Scientist: The target is a DUF177 domain-containing protein from a Clostridiaceae bacterium: MLIDIHALSHGRAASIEIETEIPAHELAVSLQEIRVDSPVHFVGRLTNAGRGAIHLEGTLSAELTGLCARCLVPVTRPVVVAISEMFRSGMTTDGAESADGSYGYRGYTLDLLPPLRDNLVLALPQRLLCREDCLGLCPVCGADRNTTTCGCATAEQND

The starting design is an 80-residue minibinder: QEEERRRRKEEFWEEFQELKEELFAIMVEEFGHDPEARRLFIKFFRKYEKEVEKVKNEDEVDRLEDEMENMFYRLLDYYR

Folding the sequences together gives this model.
């Protein structure tokens, strides 16, 4: 997702405002059974931070899909990620930018996908739950404990 | 009370740093020459450094470290 920053770099604009939807396949974010299969929404801005540095800030909104880790029902859960990232001119190759976690750019064009992809991947949870207090399945009979009481003796007593 | 909590936090931080160093060595071996991978994993480790500062007891530390290790290997597989 390429953004022309001429106006920002030359001081003709204080910021570049961004509101867009990004197809899931362009981000390609999936960790095992948790996937992002619907478009991702970004609202934010670019500002000049001086000396060829450009600051990206905003909010990334996505929909996570998968199975509940406790009861295996399909779930869809929203995730909202605050974005604050730095772009620096890609003309330096000494690796200082990677040490501070910044992103490179050349000329007057930025690609927003790398910082958005990285932040979304890092925001994925270890597991999805249909609800925070999901009781899960009975280990003996497989009944959904959230909706059914089965009366099975469980290993929790270890008699 | 306050002193015991500070000592526990120092112990939690040390334990976390040991795990981080182990995982960092794995990352370097797999992706040491890839600046994009290094950038992603640096951000990954910084995320968990912030989280360990918030833990209050051993159970929270254990859960956080289990999560970090699990997510680290999932991130390795994703990037490969």
């Amino acid at each position: 997702m390429l953004i022309d920053i001429h106006a920002l770099s030359h001081g003709r604009a204080a910021s570049i405002e961004i509101e867009t939807e990004i197809p899931a396949h362009e981000l390609a974010v999936s960790l095992q059974e948790i996937r992002v299969d619907s478009p991702v929404h970004f609202v934010g801005r670019l500002t000049n931070a001086g000396r060829g540095a450009i600051h990206l800030e905003g909010t990334l909104s996505a929909e996570l899909t998968g199975l509940c880790a406790r009861c295996l029902v399909p779930v869809t859960r929203p995730v909202v990620v605050a974005i604050s990232e730095m772009f620096r001119s890609g003309m330096t190759t000494d690796g200082a930018e990677s040490a501070d976690g910044s992103y490179g750019y050349r000329g007057y064009t930025l690609d927003l996908l790398p910082p958005l992809r990285d932040n979304l991947v890092l925001a994925l949870p270890q597991r999805l739950l249909c609800r925070e207090d999901c009781l899960g399945l009975c280990p003996v009979c497989g009944a959904d404990r959230n909706t059914t009481t089965c009366g099975c003796a469980t290993a929790e007593q270890n008699d | 009370q306050e002193e015991e909590r500070r000592r526990r936090k120092e112990e939690f931080w040390e334990e976390f740093q040991e795990l981080k160093e182990e995982l960092f060595a794995i990352m370097v071996e797999e992706f040491g020459h890839d600046p994009e991978a290094r950038r992603l994993f640096i951000k990954f480790f910084r995320k968990y450094e912030k989280e360990v500062e918030k833990v209050k007891n051993e159970d929270e530390v254990d859960r956080l470290e289990d999560e970090m290790e699990n997510m680290f290997y999932r991130l390795l597989d994703y990037y490969r």

Where do they meet?

Colleague: Binder helix 2 lies against the target's E85, A99 to Y103, D118 and L122, while helix 3 reaches its L31, Q32, V121 and Q126. All structures and outcomes here are computed, not measured.

Scientist: The first candidate is K47W/Y78Q. Binder K47 hydrogen-bonds to the backbone of target L122, and Y78 rests on target L31 and V121. What happens?

Colleague: Predicted affinity falls, so the starting design remains the baseline. W47 finds no lasting contact, while Q78 keeps target L31 and hydrogen-bonds to S30 but leaves V121. New contacts from binder R74 and L75 apparently cannot offset the losses.

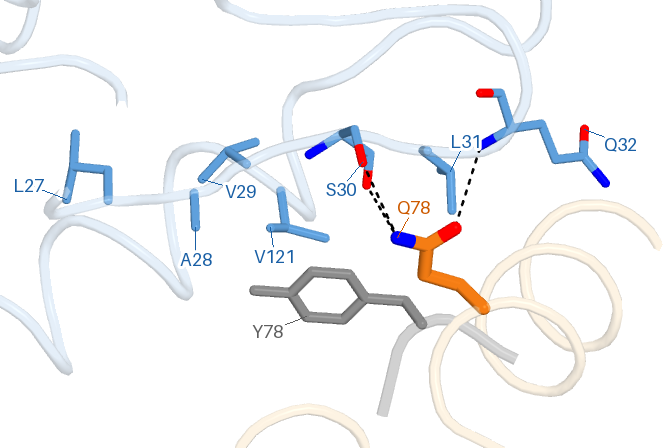
Y78Q near target S30, L31 and V121, with the old side chain gray, the new one orange and target residues blue. These views use one predicted model apiece and draw its polar contacts as dashes; the text follows the consensus of the predictions, so the two can differ.

Scientist: What about E36D? That helix 2 glutamate has no steady partner on the target.

Colleague: It is predicted to improve binding greatly, and it joins the baseline. D36 has no steady partner either. It keeps the charge on a shorter side chain, but the contacts do not explain the gain.

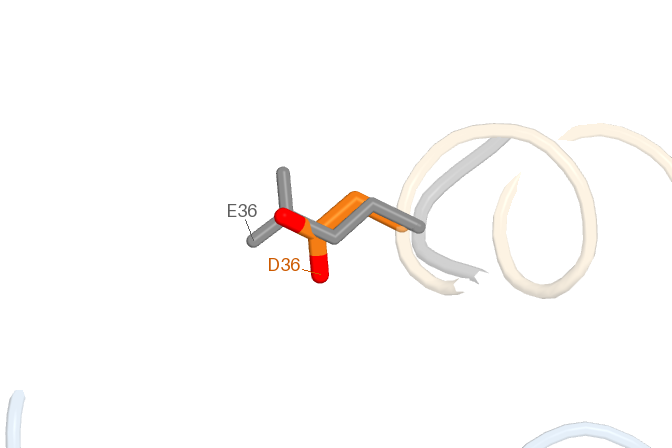
E36D, with no target residue near enough to draw.

Scientist: And R39P/L40A? Binder R39 lies against target G101 and Y103 and forms a salt bridge with D118; L40 touches target D118 and L122.

Colleague: Predicted affinity falls sharply. P39 still meets G101 and Y103 but loses the salt bridge, and A40 no longer reaches L122. Proline may also distort helix 2, though the two changes cannot be judged separately.

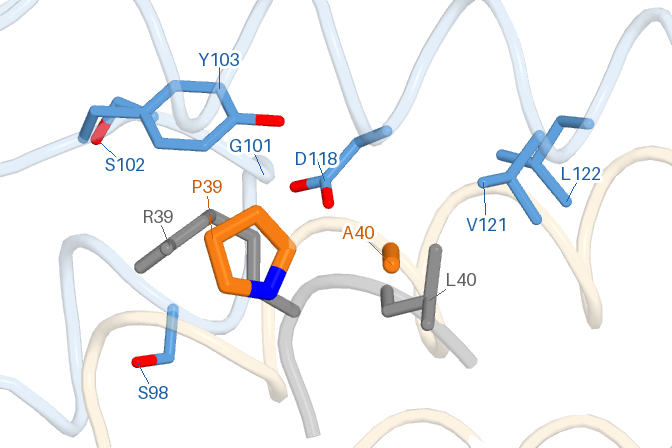
R39P/L40A beside target G101, Y103, D118 and L122.

Scientist: How does K47D/Y78F fare? It replaces the lysine bonded to target L122's backbone and the tyrosine on target L31 and V121.

Colleague: The pair is predicted to be very harmful, and no reliable binding arrangement emerges. Phenylalanine keeps the ring, whereas aspartate reverses the charge and cannot donate lysine's hydrogen bond. That makes K47D a plausible cause, but losing the tyrosine hydroxyl could matter too.

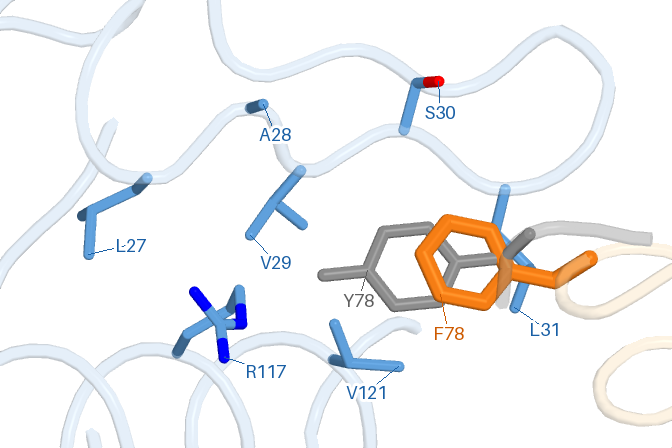
Y78F near target S30, L31, R117 and V121.

Scientist: K47Y/N70Q changes that same lysine, along with helix 3's N70, which hydrogen-bonds to target Q126 in the baseline. What follows?

Colleague: This is predicted to destabilize the complex severely, leaving the binder's placement uncertain. A rigid tyrosine may be unable to reproduce lysine's bond to the L122 backbone, but this candidate does not isolate either change.

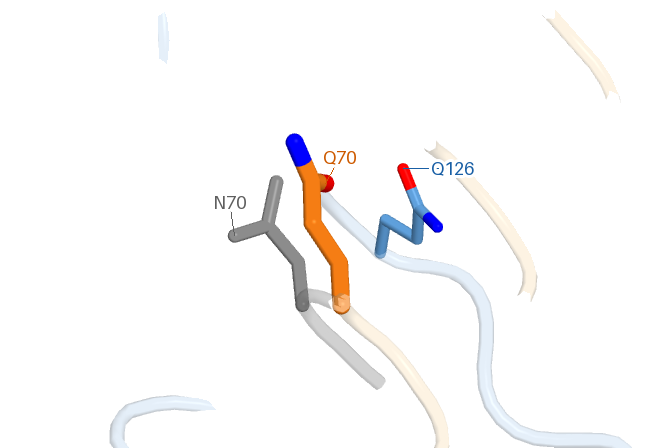
N70Q beside target Q126.

Scientist: What does M71F do? That helix 3 methionine sits against target Q126.

Colleague: It is predicted to impair binding. F71 trades Q126 for target L31 and L122, and binder I42 and L75 gain contacts with target A99 and L122, respectively. More hydrophobic contact sounds attractive, but flexible methionine may simply fit better beside Q126.

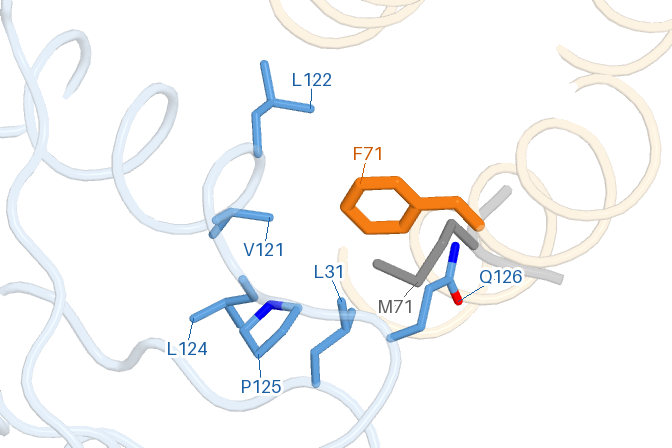
M71F among target L31, L122, P125 and Q126.

Scientist: Consider R46E/E67L. Binder R46 hydrogen-bonds to the backbone of target A99 and D100 and leans on D100, while E67 touches target Q126.

Colleague: Predicted affinity rises, and both changes enter the baseline alongside E36D. E46 makes no consistent target contact, and L67 still touches Q126. Leucine may cover the nonpolar part of that glutamine better, although neither change can take the credit alone.

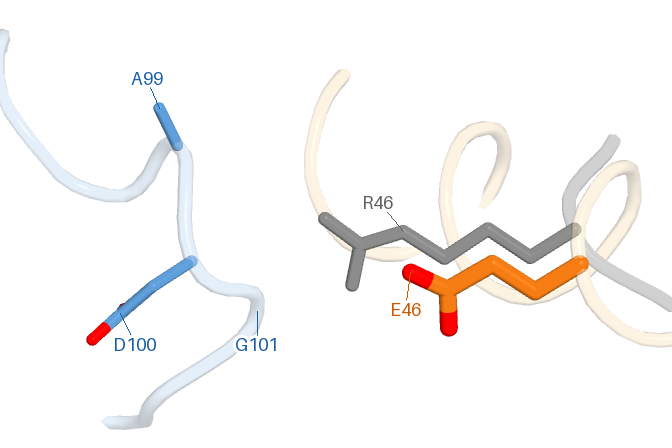
R46E near target A99, D100 and G101.

Scientist: What about R39D/R74Y? Binder R39 contacts target G101, Y103 and D118. In helix 3, R74 lies on target L31 and Q32, hydrogen-bonding to Q32 and the Q126 backbone.

Colleague: They are predicted to be strongly deleterious together, with no trustworthy pose to inspect. Aspartate would put a negative charge near acidic D118, and tyrosine probably cannot reproduce arginine's hydrogen bonds.

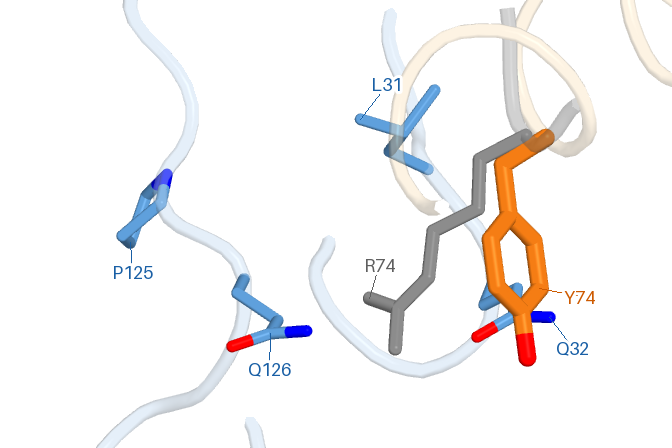
R74Y laid onto the earlier design's pose, near target L31, Q32, P125 and Q126.

Scientist: And R39Y/Y78Q? It replaces the arginine paired with target D118 and the ring covering target L31 and V121.

Colleague: Predicted affinity falls steeply, and the binder has no dependable position. Giving up a salt bridge on one helix and aromatic packing on the other may loosen both sides of the interface.

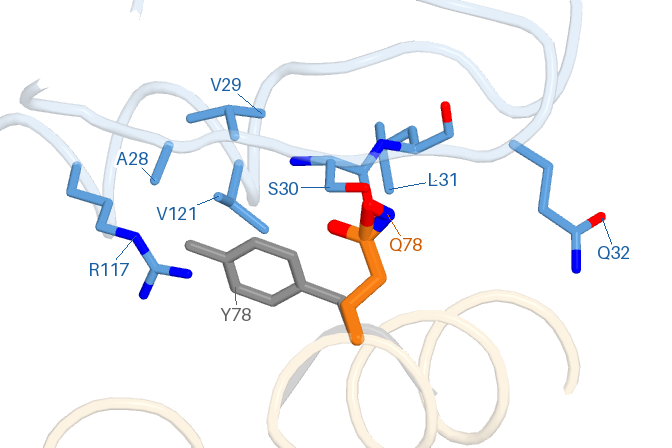
Y78Q near target S30, L31, Q32 and V121.

Scientist: Next is R74A/L75I. Binder R74 engages target L31, Q32 and Q126, and L75 rests on target V121 and L122. What is the effect?

Colleague: The pair is predicted to be neutral, so the baseline stays. A74 still touches L31 and Q32 without the hydrogen bonds, and I75 only grazes L31 and L122. Binder N70 loses its bond to Q126, while M71 gains target L31 and P125. That repacking may compensate, suggesting R74's hydrogen bonds are dispensable here.

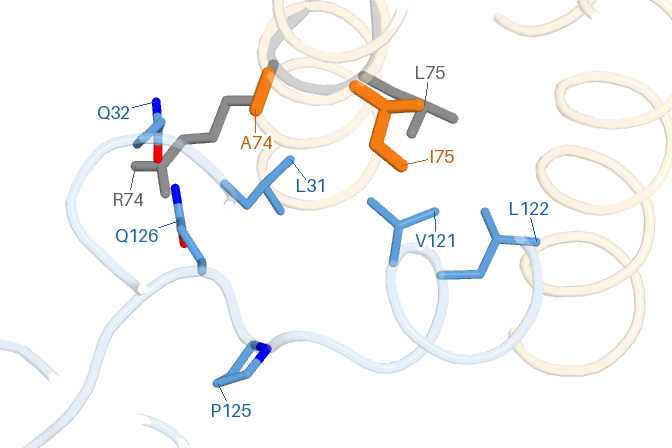
R74A/L75I beside target L31, Q32, V121, L122 and Q126.

Scientist: How about R39A/K43Y? Both binder residues lie against target G101 and Y103. R39 pairs with target D118, while K43 pairs with target E85 and hydrogen-bonds to the G101 backbone.

Colleague: This candidate is predicted to impair binding badly, and its contacts cannot be read with confidence. Neither replacement is positively charged, so losing both salt bridges is a likely reason.

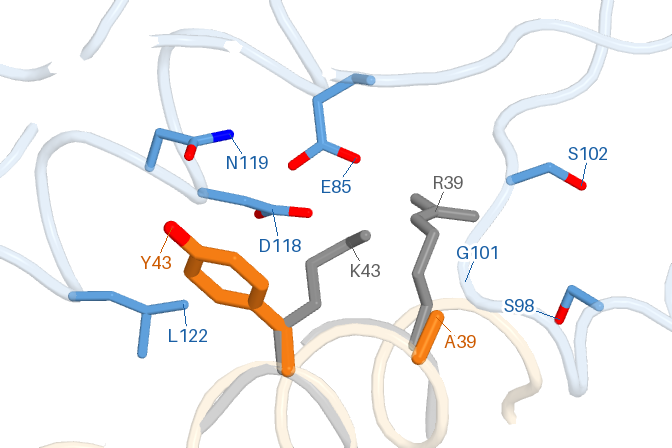
R39A/K43Y laid onto the earlier design's pose, near target E85, G101, D118 and L122.

Scientist: What of K43R/Y78E? These are the lysine at target E85, G101 and Y103, and the tyrosine at target L31 and V121.

Colleague: There is a large fall in predicted affinity. R43 keeps lysine's contacts and adds a hydrogen bond to Y103, though binder R39 leaves G101. E78 touches target S30 and L31 and hydrogen-bonds to S30, but loses V121. Putting a charge in place of a ring on that hydrophobic patch seems the likelier problem.

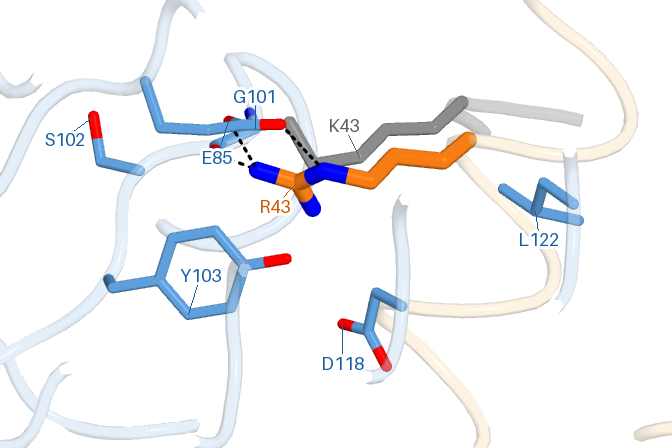
K43R among target E85, G101, Y103 and D118.

Scientist: What does M71Q do to the methionine's contact with target Q126, and to the design?

Colleague: It is predicted to be harmful. Q71 only brushes Q126, and binder N70 and R74 both lose their hydrogen bonds to it, although R74 gains one to target L31's backbone. As with phenylalanine, a poorer fit around Q126 may be responsible.

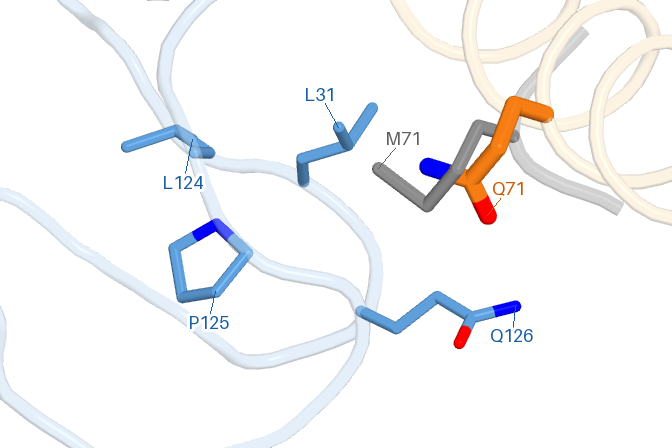
M71Q near target L31, L124, P125 and Q126.

Scientist: And I42N/E51K, both in helix 2? I42 scarcely reaches target A99, and E51 has no regular target contact.

Colleague: These are predicted to be beneficial, and the baseline takes both. Neither new residue holds a steady contact, so the interface offers no direct explanation. A polar residue may suit a largely exposed position 42, but that is conjecture.

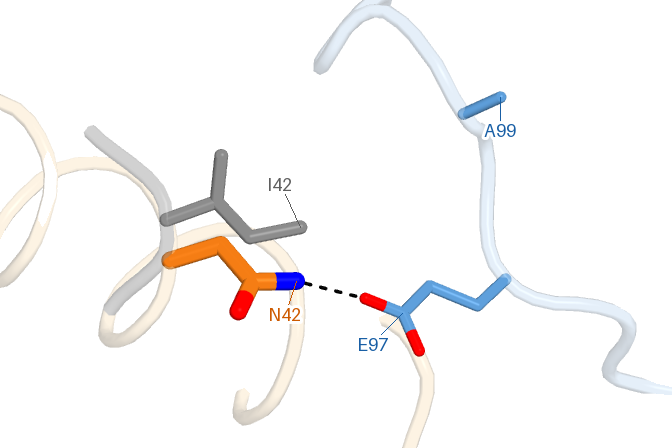
I42N near target E97 and A99.

Scientist: What about N70Q alone, lengthening the side chain that hydrogen-bonds to target Q126?

Colleague: It is predicted to be harmless but no real help, so the baseline keeps N70. Q70 preserves the bond and also rests against Q126, suggesting either amide serves. This points toward K47Y as the trouble in the earlier pair, although the baseline differs.

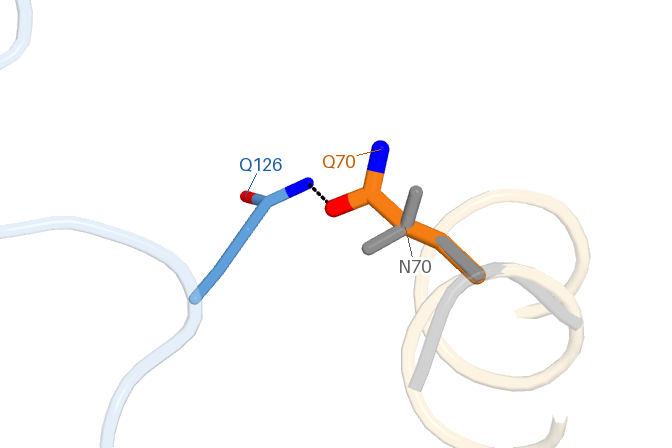
N70Q next to target Q126.

Scientist: How does L75E fare? That binder leucine sits on target V121 and L122.

Colleague: It is predicted to destabilize the complex greatly, and no convincing pose remains. Burying a carboxylate against two hydrophobic side chains is probably costly, whereas nonpolar isoleucine is tolerated here alongside R74A.

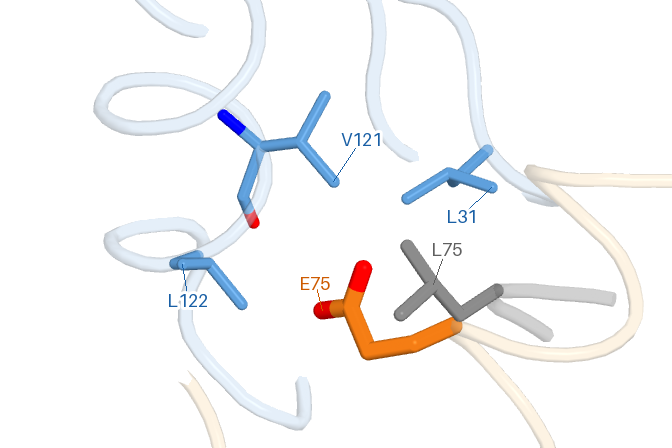
L75E beside target L31, V121 and L122.

Scientist: Which design is best overall?

Colleague: The one carrying E36D/I42N/R46E/E51K/E67L, with a confidently modelled interface and predicted affinity far above the start: QEEERRRRKEEFWEEFQELKEELFAIMVEEFGHDPDARRLFNKFFEKYEKKVEKVKNEDEVDRLEDLMENMFYRLLDYYR

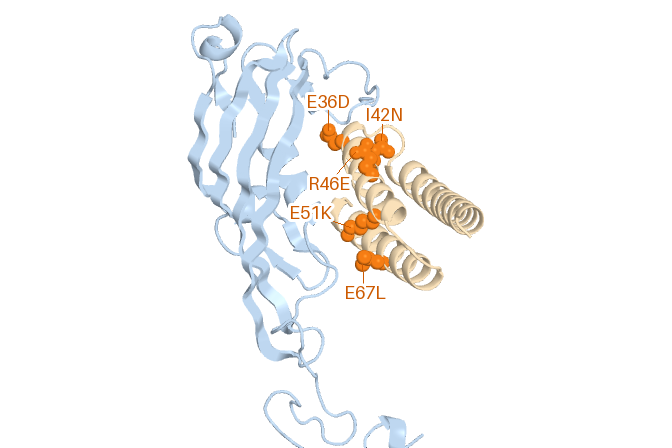
The final complex, with the target pale blue, the binder pale orange and side chains that differ from the start as orange spheres.

Scientist: So what does this target want from a binder?

Colleague: On helix 2, the predictions favor long, positive side chains: K43 at target E85, K47 at the L122 backbone, and R39 against G101 and Y103, although its salt bridge to D118 is absent from the final model. Hydrophobic binder residues L40 and F44 cover L122.

On helix 3, they favor nonpolar L75 on target V121 and L122, aromatic Y78 on target L31 and V121, and, around target Q126, leucine at 67, an amide at 70 and flexible methionine at 71. Evidence for binder positions 39, 40, 43, 47, 67 and 78 comes only from paired changes, and F44 is untested.

The predictions argue against acidic residues on the hydrophobic patch, removing the positive charge at 39, 43 or 47, and trading Y78's packing for extra hydrogen bonds. They favor preserving that core while varying the positions around it, including those with no steady target contact.